A sheet of β-strands rich in threonine and serine poses an awkward chemical problem: its short, polar side chains offer little greasy surface, and a partner that covers their hydroxyl groups must make up for the water it displaces. Here that surface belongs to antigen 43 (Ag43), an Escherichia coli autotransporter involved in biofilm formation, and the binder is an antibody Fv. All structures and outcomes below are computed predictions, and none comes from an assay.

Target sequence: MEGKADNVVLENGGRLDVLTGHTATNTRVDDGGTLDVRNGGTATTVSMGNGGVLLADSGAAVSGTRSDGKAFSIGGGQADALMLEKAVHSR

Starting binder: VH: EVQLVQSGGGLVKPGGSLRLSCAASGITYRILYQSWVRQAPGKGLEWVSVIFIGGVTNYADSVKGRFTISRDNSKNTLYLQMNSLRAEDTAVYYCARYDVDPETGDLTGYWGQGTLVTVSS VL: DIQMTQSPSSLSASVGDRVTITCRASQSIFNFLNWYQQKPGKAPKLLIYAASNLASGVPSRFSGSGSETEFTLTISSLHPDDFATYYCQQTGSNLKFTFGQGTKVEIK

This is the structural model for those sequences.
Amino acid sequence: MEGKADNVVLENGGRLDVLTGHTATNTRVDDGGTLDVRNGGTATTVSMGNGGVLLADSGAAVSGTRSDGKAFSIGGGQADALMLEKAVHSR
Amino acid sequence: EVQLVQSGGGLVKPGGSLRLSCAASGITYRILYQSWVRQAPGKGLEWVSVIFIGGVTNYADSVKGRFTISRDNSKNTLYLQMNSLRAEDTAVYYCARYDVDPETGDLTGYWGQGTLVTVSS
Amino acid sequence: DIQMTQSPSSLSASVGDRVTITCRASQSIFNFLNWYQQKPGKAPKLLIYAASNLASGVPSRFSGSGSETEFTLTISSLHPDDFATYYCQQTGSNLKFTFGQGTKVEIK
């Protein structure tokens, strides 16, 4: 998907790539789904389900809720972002 | 303890401009998003604007094109630039900040005490 | 746009009562719903985020449930401190974080 993606549900092999300068909003990532946010990409209001996959480059900004319903925020120039980005950065 | 200190309100004539500021003090966690919310006298809460960590923003239709949300990371301060003000913009304006603890995922909501903006001839 | 409708607009209750407030969205918002408490002259306080998660420091007598279009805030046993106005807010689908109209909880 190019540019913007809103209200997408990813499951069963579904994949969304958020490229540099692009945004995704309100993305649900369920079992078998993958959200991949590249350097300079942004994904907000992400809802992670059990078995969903989130990939984030070191320069990505991603925020939303975990599968247990708690919050997460990765990147975006924040002081503690480096540790969390390394934990998600597996490419 | 985190506190949000608001400033910049006041009385302004229709068509005028104001800039609201909301400075965070204390040690903060990771921002999930920040928001402006207003409340006209005797009325309920009305969402005004949001800004996310990646710089994604949005606005209520009633203020789109007239108001701009922004953030200065070096000053840990959120702004609302309000242009072309109208009588119906009269309200108490609250800033809100939602932080996530990266260890636990717990969310903490911080709110300023509000700033009155009065738009009157 | 997504309309958020709270029910009831107001209610009277006694200390110790179980109180429920409902919030209905005009279209699905998954679980992207917050609940707030506001007392006169004060800023709102976040109670519940993502439909069912207690915000940090909120007493366990508050709980949230629901998904998609219908959501409930429950106070299991009302305390004197709980007489206030409560708002729901959707925080998802169109990034227009609209509030419900509010529910005033008054002492009986």
């Amino acid at each position: 998907m190019e540019g913007k993606a809103d209200n997408v549900v990813l499951e069963n092999g579904g994949r969304l790539d958020v490229l540099t300068g692009h945004t995704a909003t309100n993305t649900r990532v369920d079992d078998g789904g993958t959200l991949d946010v590249r350097n300079g990409g942004t994904a907000t209001t992400v809802s992670m389900g059990n078995g969903g996959v989130l990939l984030a480059d070191s320069g990505a900004a991603v925020s939303g809720t975990r599968s247990d319903g708690k919050a997460f925020s990765i990147g975006g120039g924040q002081a503690d972002a480096l540790m969390l980005e390394k934990a998600v950065h597996s490419r | 303890e985190v506190q949000l200190v608001q400033s910049g309100g006041g009385l302004v004539k229709p068509g005028g401009s104001l800039r609201l500021s909301c400075a965070a003090s204390g040690i903060t966690y990771r921002i999930l998003y920040q928001s402006w919310v207003r409340q006209a006298p005797g009325k309920g809460l009305e969402w005004v604007s949001v800004i996310f960590i990646g710089g994604v923003t949005n606005y209520a239709d009633s203020v789109k094109g007239r108001f701009t949300i922004s953030r200065d990371n070096s000053k840990n301060t959120l702004y609302l630039q309000m242009n072309s003000l109208r009588a119906e913009d009269t309200a108490v304006y609250y800033c809100a900040r939602y932080d996530v603890d990266p260890e636990t995922g717990d969310l903490t909501g911080y709110w300023g005490q509000g700033t009155l903006v009065t738009v009157s001839s | 746009d997504i309309q958020m409708t709270q029910s009831p607009s107001s209610l009277s209750a006694s200390v110790g009562d179980r109180v429920t407030i409902t919030c209905r969205a005009s279209q699905s918002i998954f679980n992207f719903l917050n609940w707030y408490q506001q007392k006169p002259g004060k800023a709102p306080k976040l109670l519940i985020y993502a439909a069912s998660n207690l915000a940090s420091g909120v007493p366990s007598r508050f709980s949230g449930s629901g998904s998609e279009t219908e959501f409930t805030l429950t106070i299991s046993s009302l305390h004197p401190d709980d007489f206030a106005t409560y708002y729901c807010q959707q925080t998802g689908s169109n990034l227009k974080f609209t509030f419900g109209q509010g529910t005033k909880v008054e002492i009986k």

The prefixes H: and L: mark the binder's heavy and light chains, each numbered sequentially; residues without a prefix belong to the target.

Is the H:G54E/L:S93R variant predicted to bind more tightly than the starting design? H:Gly54 in CDR-H2 grazes target Thr42 and Ala61, while L:Ser93 in CDR-L3 grazes Asn7 and Asn26.

Result: No; predicted binding is far weaker, and the variant cannot be placed reliably. Long, charged side chains may fit poorly here, but this pair does not reveal which is responsible.

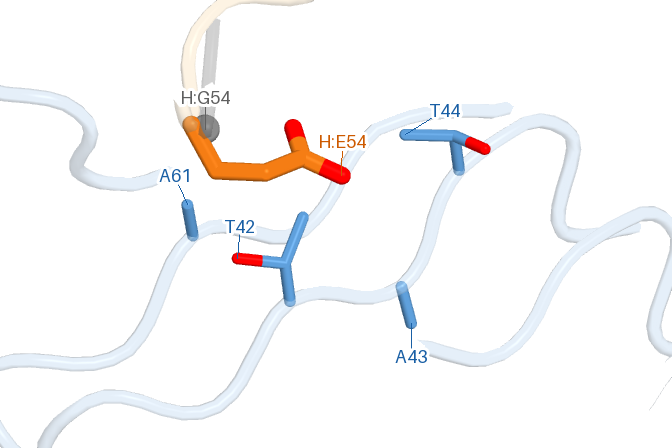
H:G54E is overlaid on the earlier pose near Thr42, Thr44 and Ala61, with the old side chain gray, the new one orange and target residues blue. These views use one predicted model apiece and draw its polar contacts as dashes; the description keeps to bonds found in a majority of the models.

Does H:G105N strengthen or weaken the modelled complex? H:Gly105 in CDR-H3 forms a backbone-to-backbone hydrogen bond with target Ala71.

Result: It weakens the modelled complex, and the pose becomes uncertain. That bond needs no particular side chain, so the contacts leave the loss unexplained.

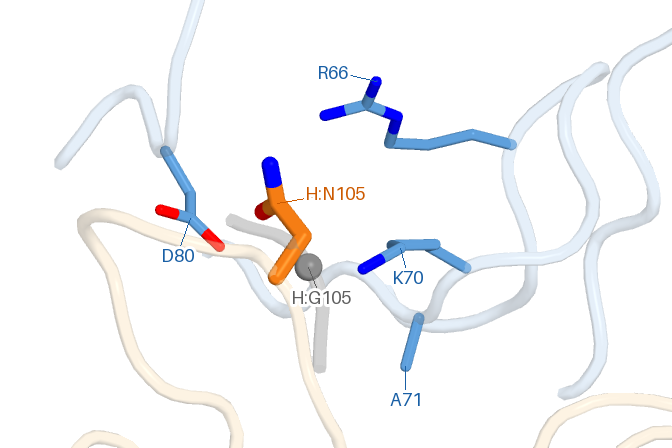
H:G105N is shown with target Arg66, Lys70, Ala71 and Asp80.

Is H:G105Q expected to make a better binder? It puts a longer amide in place of the same glycine bonded to Ala71.

Result: No, a far worse one by prediction, again without a dependable pose. Neutral amides of either length seem ill suited to this spot.

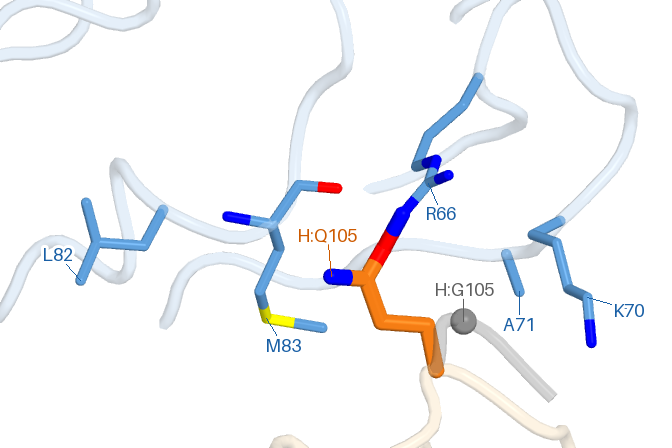
H:G105Q is shown with target Arg66, Lys70, Ala71 and Met83.

Is H:G54R harmful or helpful to the computed complex? This time the glycine skimming Thr42 and Ala61 is replaced alone.

Result: Very harmful in the computation, which settles on no clear pose. Both charges have now fared badly here, suggesting a shortage of room or a backbone shape that needs glycine.

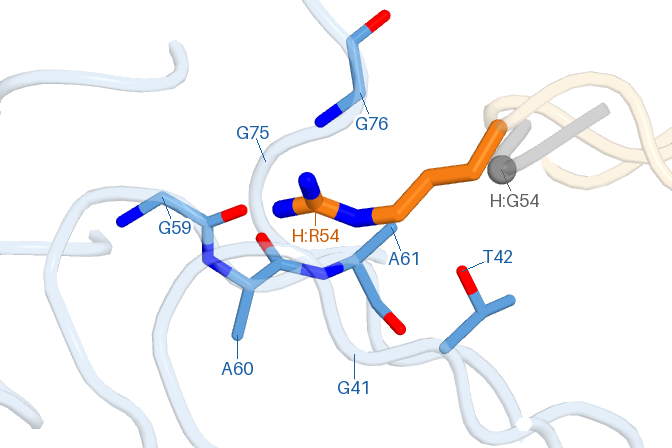
H:G54R is overlaid on the earlier pose near target Thr42, Ala61 and Gly75.

Is the H:V56G variant predicted to bind more tightly than the running best, still the starting design? H:Val56 in CDR-H2 rests against target Thr42 and Thr44.

Result: No; predicted binding is weaker and the placement unsure. Glycine probably leaves the threonine methyl groups uncovered and may loosen the loop.

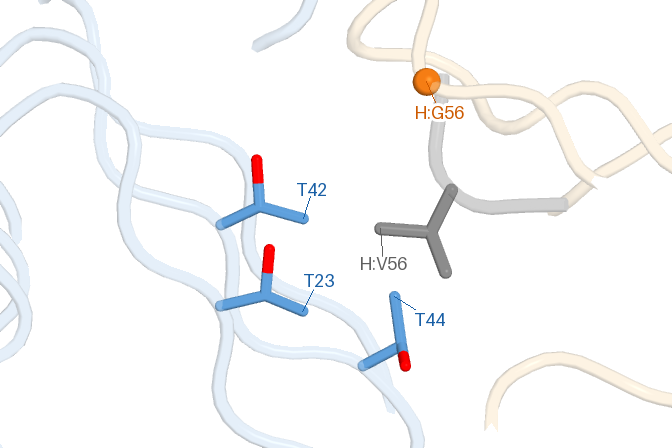
H:V56G is shown with target Thr23, Thr42 and Thr44.

Does H:F52N strengthen or weaken the modelled complex? The ring of H:Phe52, also in CDR-H2, lies on target Thr44.

Result: It greatly weakens the modelled complex, leaving no trustworthy pose. A small polar amide is likely a poor substitute for a broad nonpolar face.

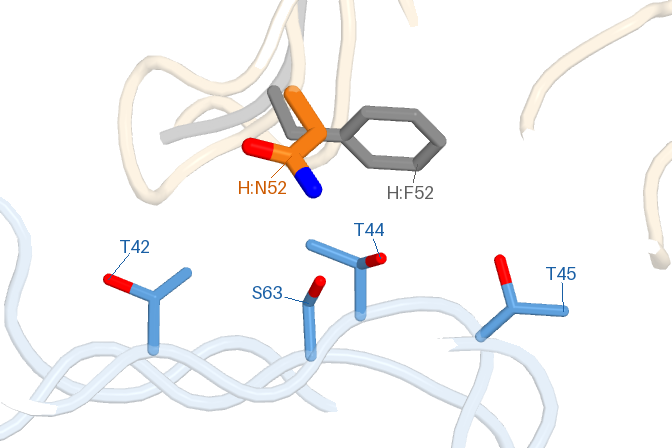
H:F52N is overlaid on the earlier pose near target Thr44, Thr45 and Ser63.

Is H:F52W expected to make a better binder? It exchanges that same ring over Thr44 for an indole.

Result: Yes, it is, and this variant becomes the running best. H:Trp52 covers both Thr44 and Thr45, suggesting that a wider aromatic face suits the threonine patch. Elsewhere, H:Ile53 reaches Gly75 and H:Leu107 reaches Ala71, while H:Val56 leaves Thr44.

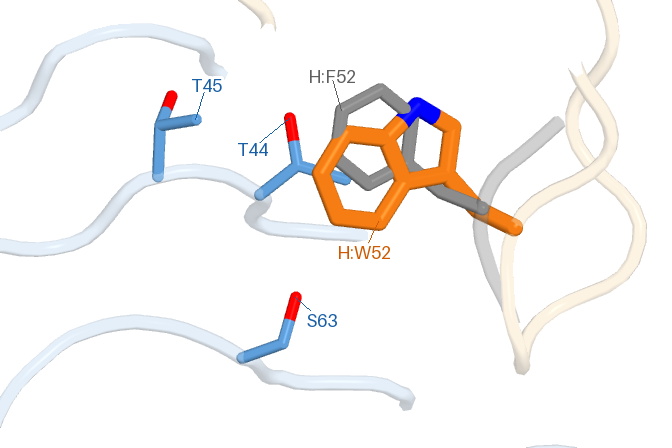
H:F52W is shown with target Thr44, Thr45 and Ser63.

Is L:G92Y/L:S93M harmful or helpful to the computed complex? In CDR-L3, L:Gly92 brushes target Thr25 and Thr45, and L:Ser93 now hydrogen-bonds to Asn26.

Result: Very harmful, by prediction. L:Tyr92 presses against Asn26, but L:Met93 cannot keep the serine's hydrogen bond, and L:Phe30 loses Val9 and Asn26. Added bulk may displace the light chain, though the two replacements cannot be judged separately.

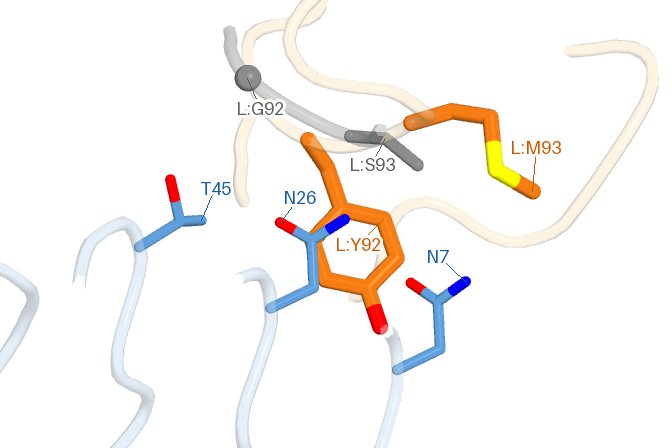
L:G92Y/L:S93M is shown near target Asn7, Asn26 and Thr45, with the old binder overlaid on the new pose.

Is the H:I31L/L:I29K variant predicted to bind more tightly than the running best? H:Ile31 in CDR-H1 hydrogen-bonds through its backbone to target Ser73; L:Ile29 in CDR-L1 hardly reaches Asn26.

Result: No; predicted binding is weaker. Both positions keep their contacts, but L:Phe30 loses Thr27 and framework residue L:Glu68 loses its salt bridge to Arg28. Lysine might unsettle CDR-L1 by replacing a hydrophobic support, although the leucine could also contribute.

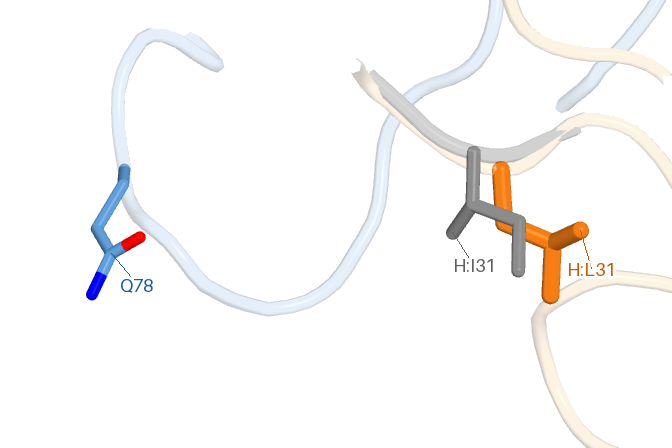
H:I31L is shown with target Gln78.

Does H:R30S/H:W52F strengthen or weaken the modelled complex? H:Arg30 in CDR-H1 hydrogen-bonds to the backbone of target Ser73 and Gly75 and forms a salt bridge with Asp80; H:Trp52 covers Thr44 and Thr45.

Result: It weakens the modelled complex. H:Ser30 only skims the surface, and H:Phe52 gives up Thr45. Phenylalanine has already ranked below tryptophan, so the serine's share of the loss is unclear.

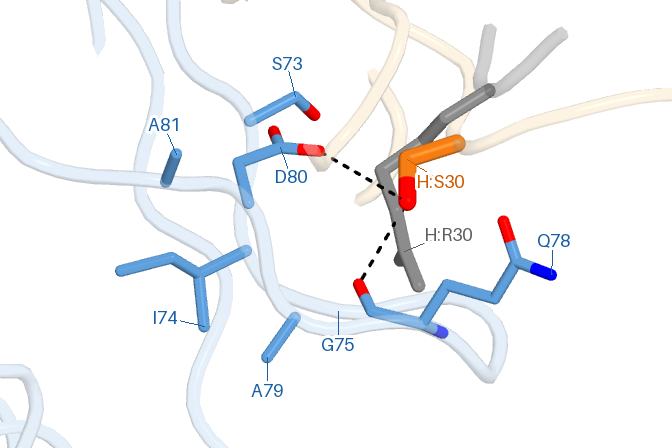
H:R30S is shown with target Ser73, Gly75, Gln78 and Asp80.

Is H:G105K/L:N31H expected to make a better binder? H:Gly105 has its backbone bond to target Ala71, and L:Asn31 in CDR-L1 hydrogen-bonds to Thr65.

Result: Yes, it is, and both replacements enter the running best. H:Lys105 keeps the Ala71 bond and lies along Arg66, Lys70 and Met83, despite sharing Arg66's positive charge. L:His31 keeps the Thr65 bond and adds packing against Ser47 and Thr65. Lysine's long hydrocarbon stem may offer packing that the amides could not, but the gain could equally come from histidine.

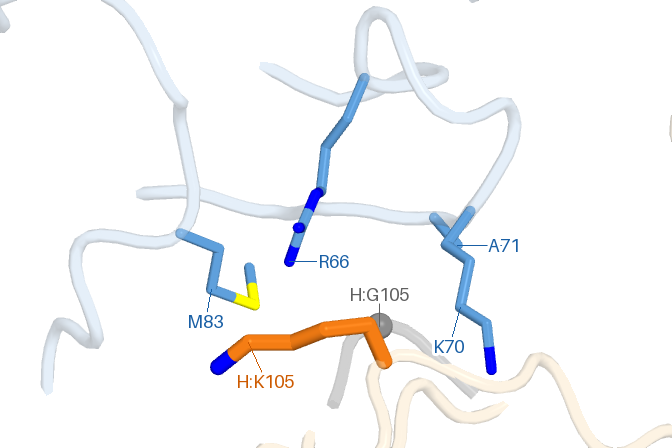
H:G105K is shown with target Arg66, Lys70, Ala71 and Met83.

Is H:L32Y/L:T91I harmful or helpful to the computed complex? H:Leu32 in CDR-H1 sits against target Ser63, and L:Thr91 in CDR-L3 just meets Thr45.

Result: Helpful, by prediction, and the pair joins the running best. H:Tyr32 spreads over Ser63, Gly64, Ala71 and Phe72 and hydrogen-bonds to the Gly64 backbone, while L:Ile91 settles onto Thr45. Tyrosine plausibly suits a patch offering both nonpolar surface and exposed backbone, and isoleucine suits a threonine methyl, but neither is tested alone.

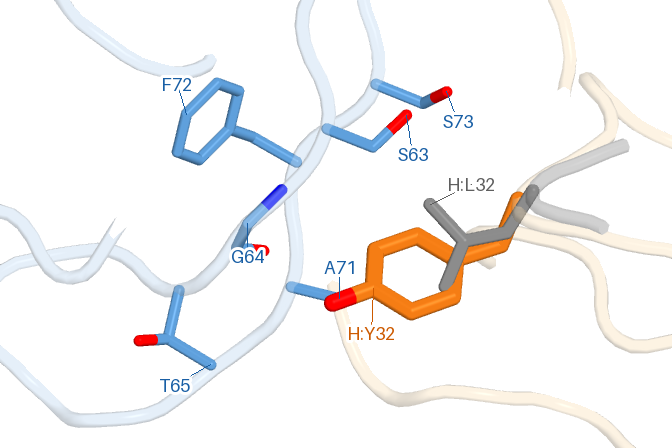
H:L32Y is shown with target Ser63, Gly64, Ala71 and Phe72.

Is the L:G92H variant predicted to bind more tightly than the running best? L:Gly92 lightly touches target Thr25, Asn26 and Thr45.

Result: No; predicted binding is far weaker. L:His92 gains packing and a hydrogen bond with Asn26, yet L:Ser28 and L:Phe30 lose Asn7, and H:Lys105 loses its Ala71 bond. As with tyrosine, a ring here seems to buy local contact at the expense of the overall fit.

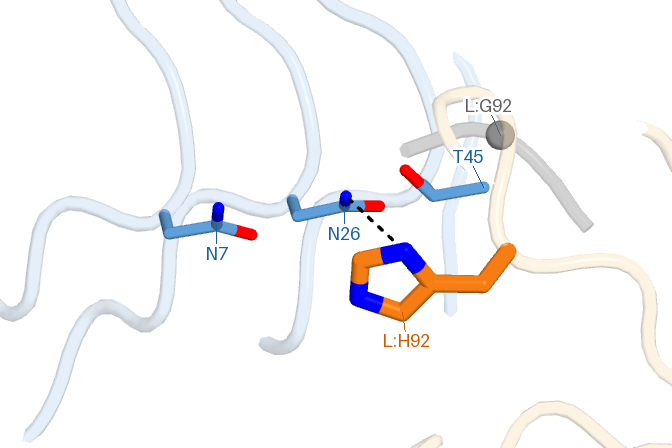
L:G92H is shown with target Asn7, Asn26 and Thr45.

Does L:N94K strengthen or weaken the modelled complex? L:Asn94 in CDR-L3 nestles against target Asp6 and makes backbone hydrogen bonds with Asp6 and Thr25.

Result: It greatly weakens the modelled complex, and no reliable pose emerges. A nearby aspartate is not enough to make lysine welcome; asparagine may support the loop shape those bonds need.

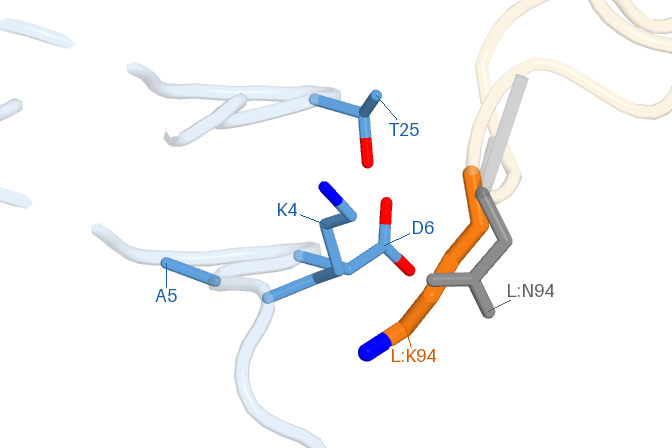
L:N94K is overlaid on the earlier pose near target Lys4, Asp6 and Thr25.

Is H:R30S/L:S28V expected to make a better binder? H:Arg30 leans on target Ser73 and hydrogen-bonds to the Gly75 backbone; L:Ser28 in CDR-L1 bonds through its backbone to Asn7.

Result: No, a worse one by prediction. L:Val28 keeps its bond, but H:Ser30 makes only glancing contact and L:Phe30 loses Thr27. Arginine's lost reach is a likely cause, though H:R30S is never tested alone.

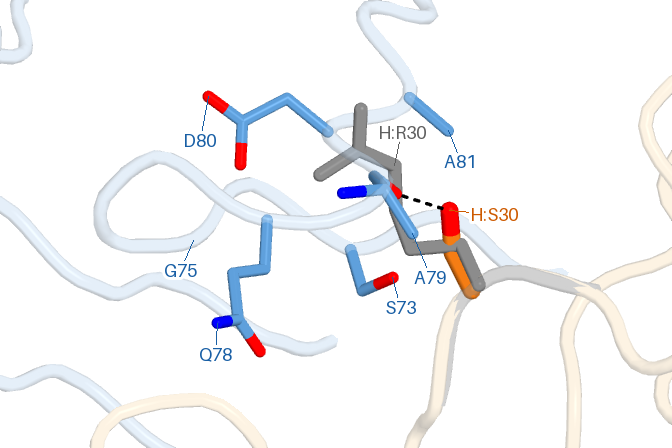
H:R30S is shown with target Ser73, Gly75, Gln78 and Asp80.

The best design overall carries H:L32Y/H:F52W/H:G105K/L:N31H/L:T91I. It is predicted to bind far better than the start, with a confidently modelled interface.

Final binder: VH: EVQLVQSGGGLVKPGGSLRLSCAASGITYRIYYQSWVRQAPGKGLEWVSVIWIGGVTNYADSVKGRFTISRDNSKNTLYLQMNSLRAEDTAVYYCARYDVDPETKDLTGYWGQGTLVTVSS VL: DIQMTQSPSSLSASVGDRVTITCRASQSIFHFLNWYQQKPGKAPKLLIYAASNLASGVPSRFSGSGSETEFTLTISSLHPDDFATYYCQQIGSNLKFTFGQGTKVEIK

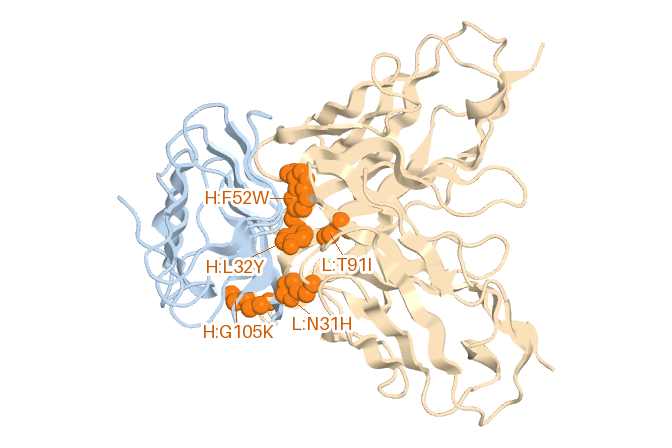
The final complex has the target in pale blue, the binder in pale orange and the side chains that differ from the start as orange spheres.

The predictions favor broad aromatic and branched nonpolar side chains laid across this target's short residues. The clearest case is H:Trp52 over Thr44 and Thr45, with H:Val56 beside it on Thr42. H:Tyr32 at Ser63, Gly64 and Phe72 with L:Ile91 on Thr45 is favored as a pair, as is H:Lys105 along Arg66 and Lys70 with L:His31 at Thr65. L:Phe30 and L:Phe32 supply further aromatic cover, though neither is varied.

Around this packing, the favored design keeps polar anchors: the long H:Arg30 reaching the Gly75 backbone, L:Asn94 at Asp6 and Thr25, and salt bridges from H:Asp106 to Lys70 and L:Glu68 to Arg28. The predictions argue for retaining H:Gly54 and L:Gly92, and against shrinking H:Trp52 or H:Val56, putting a neutral amide in place of H:Gly105, or swapping L:Asn94 for lysine.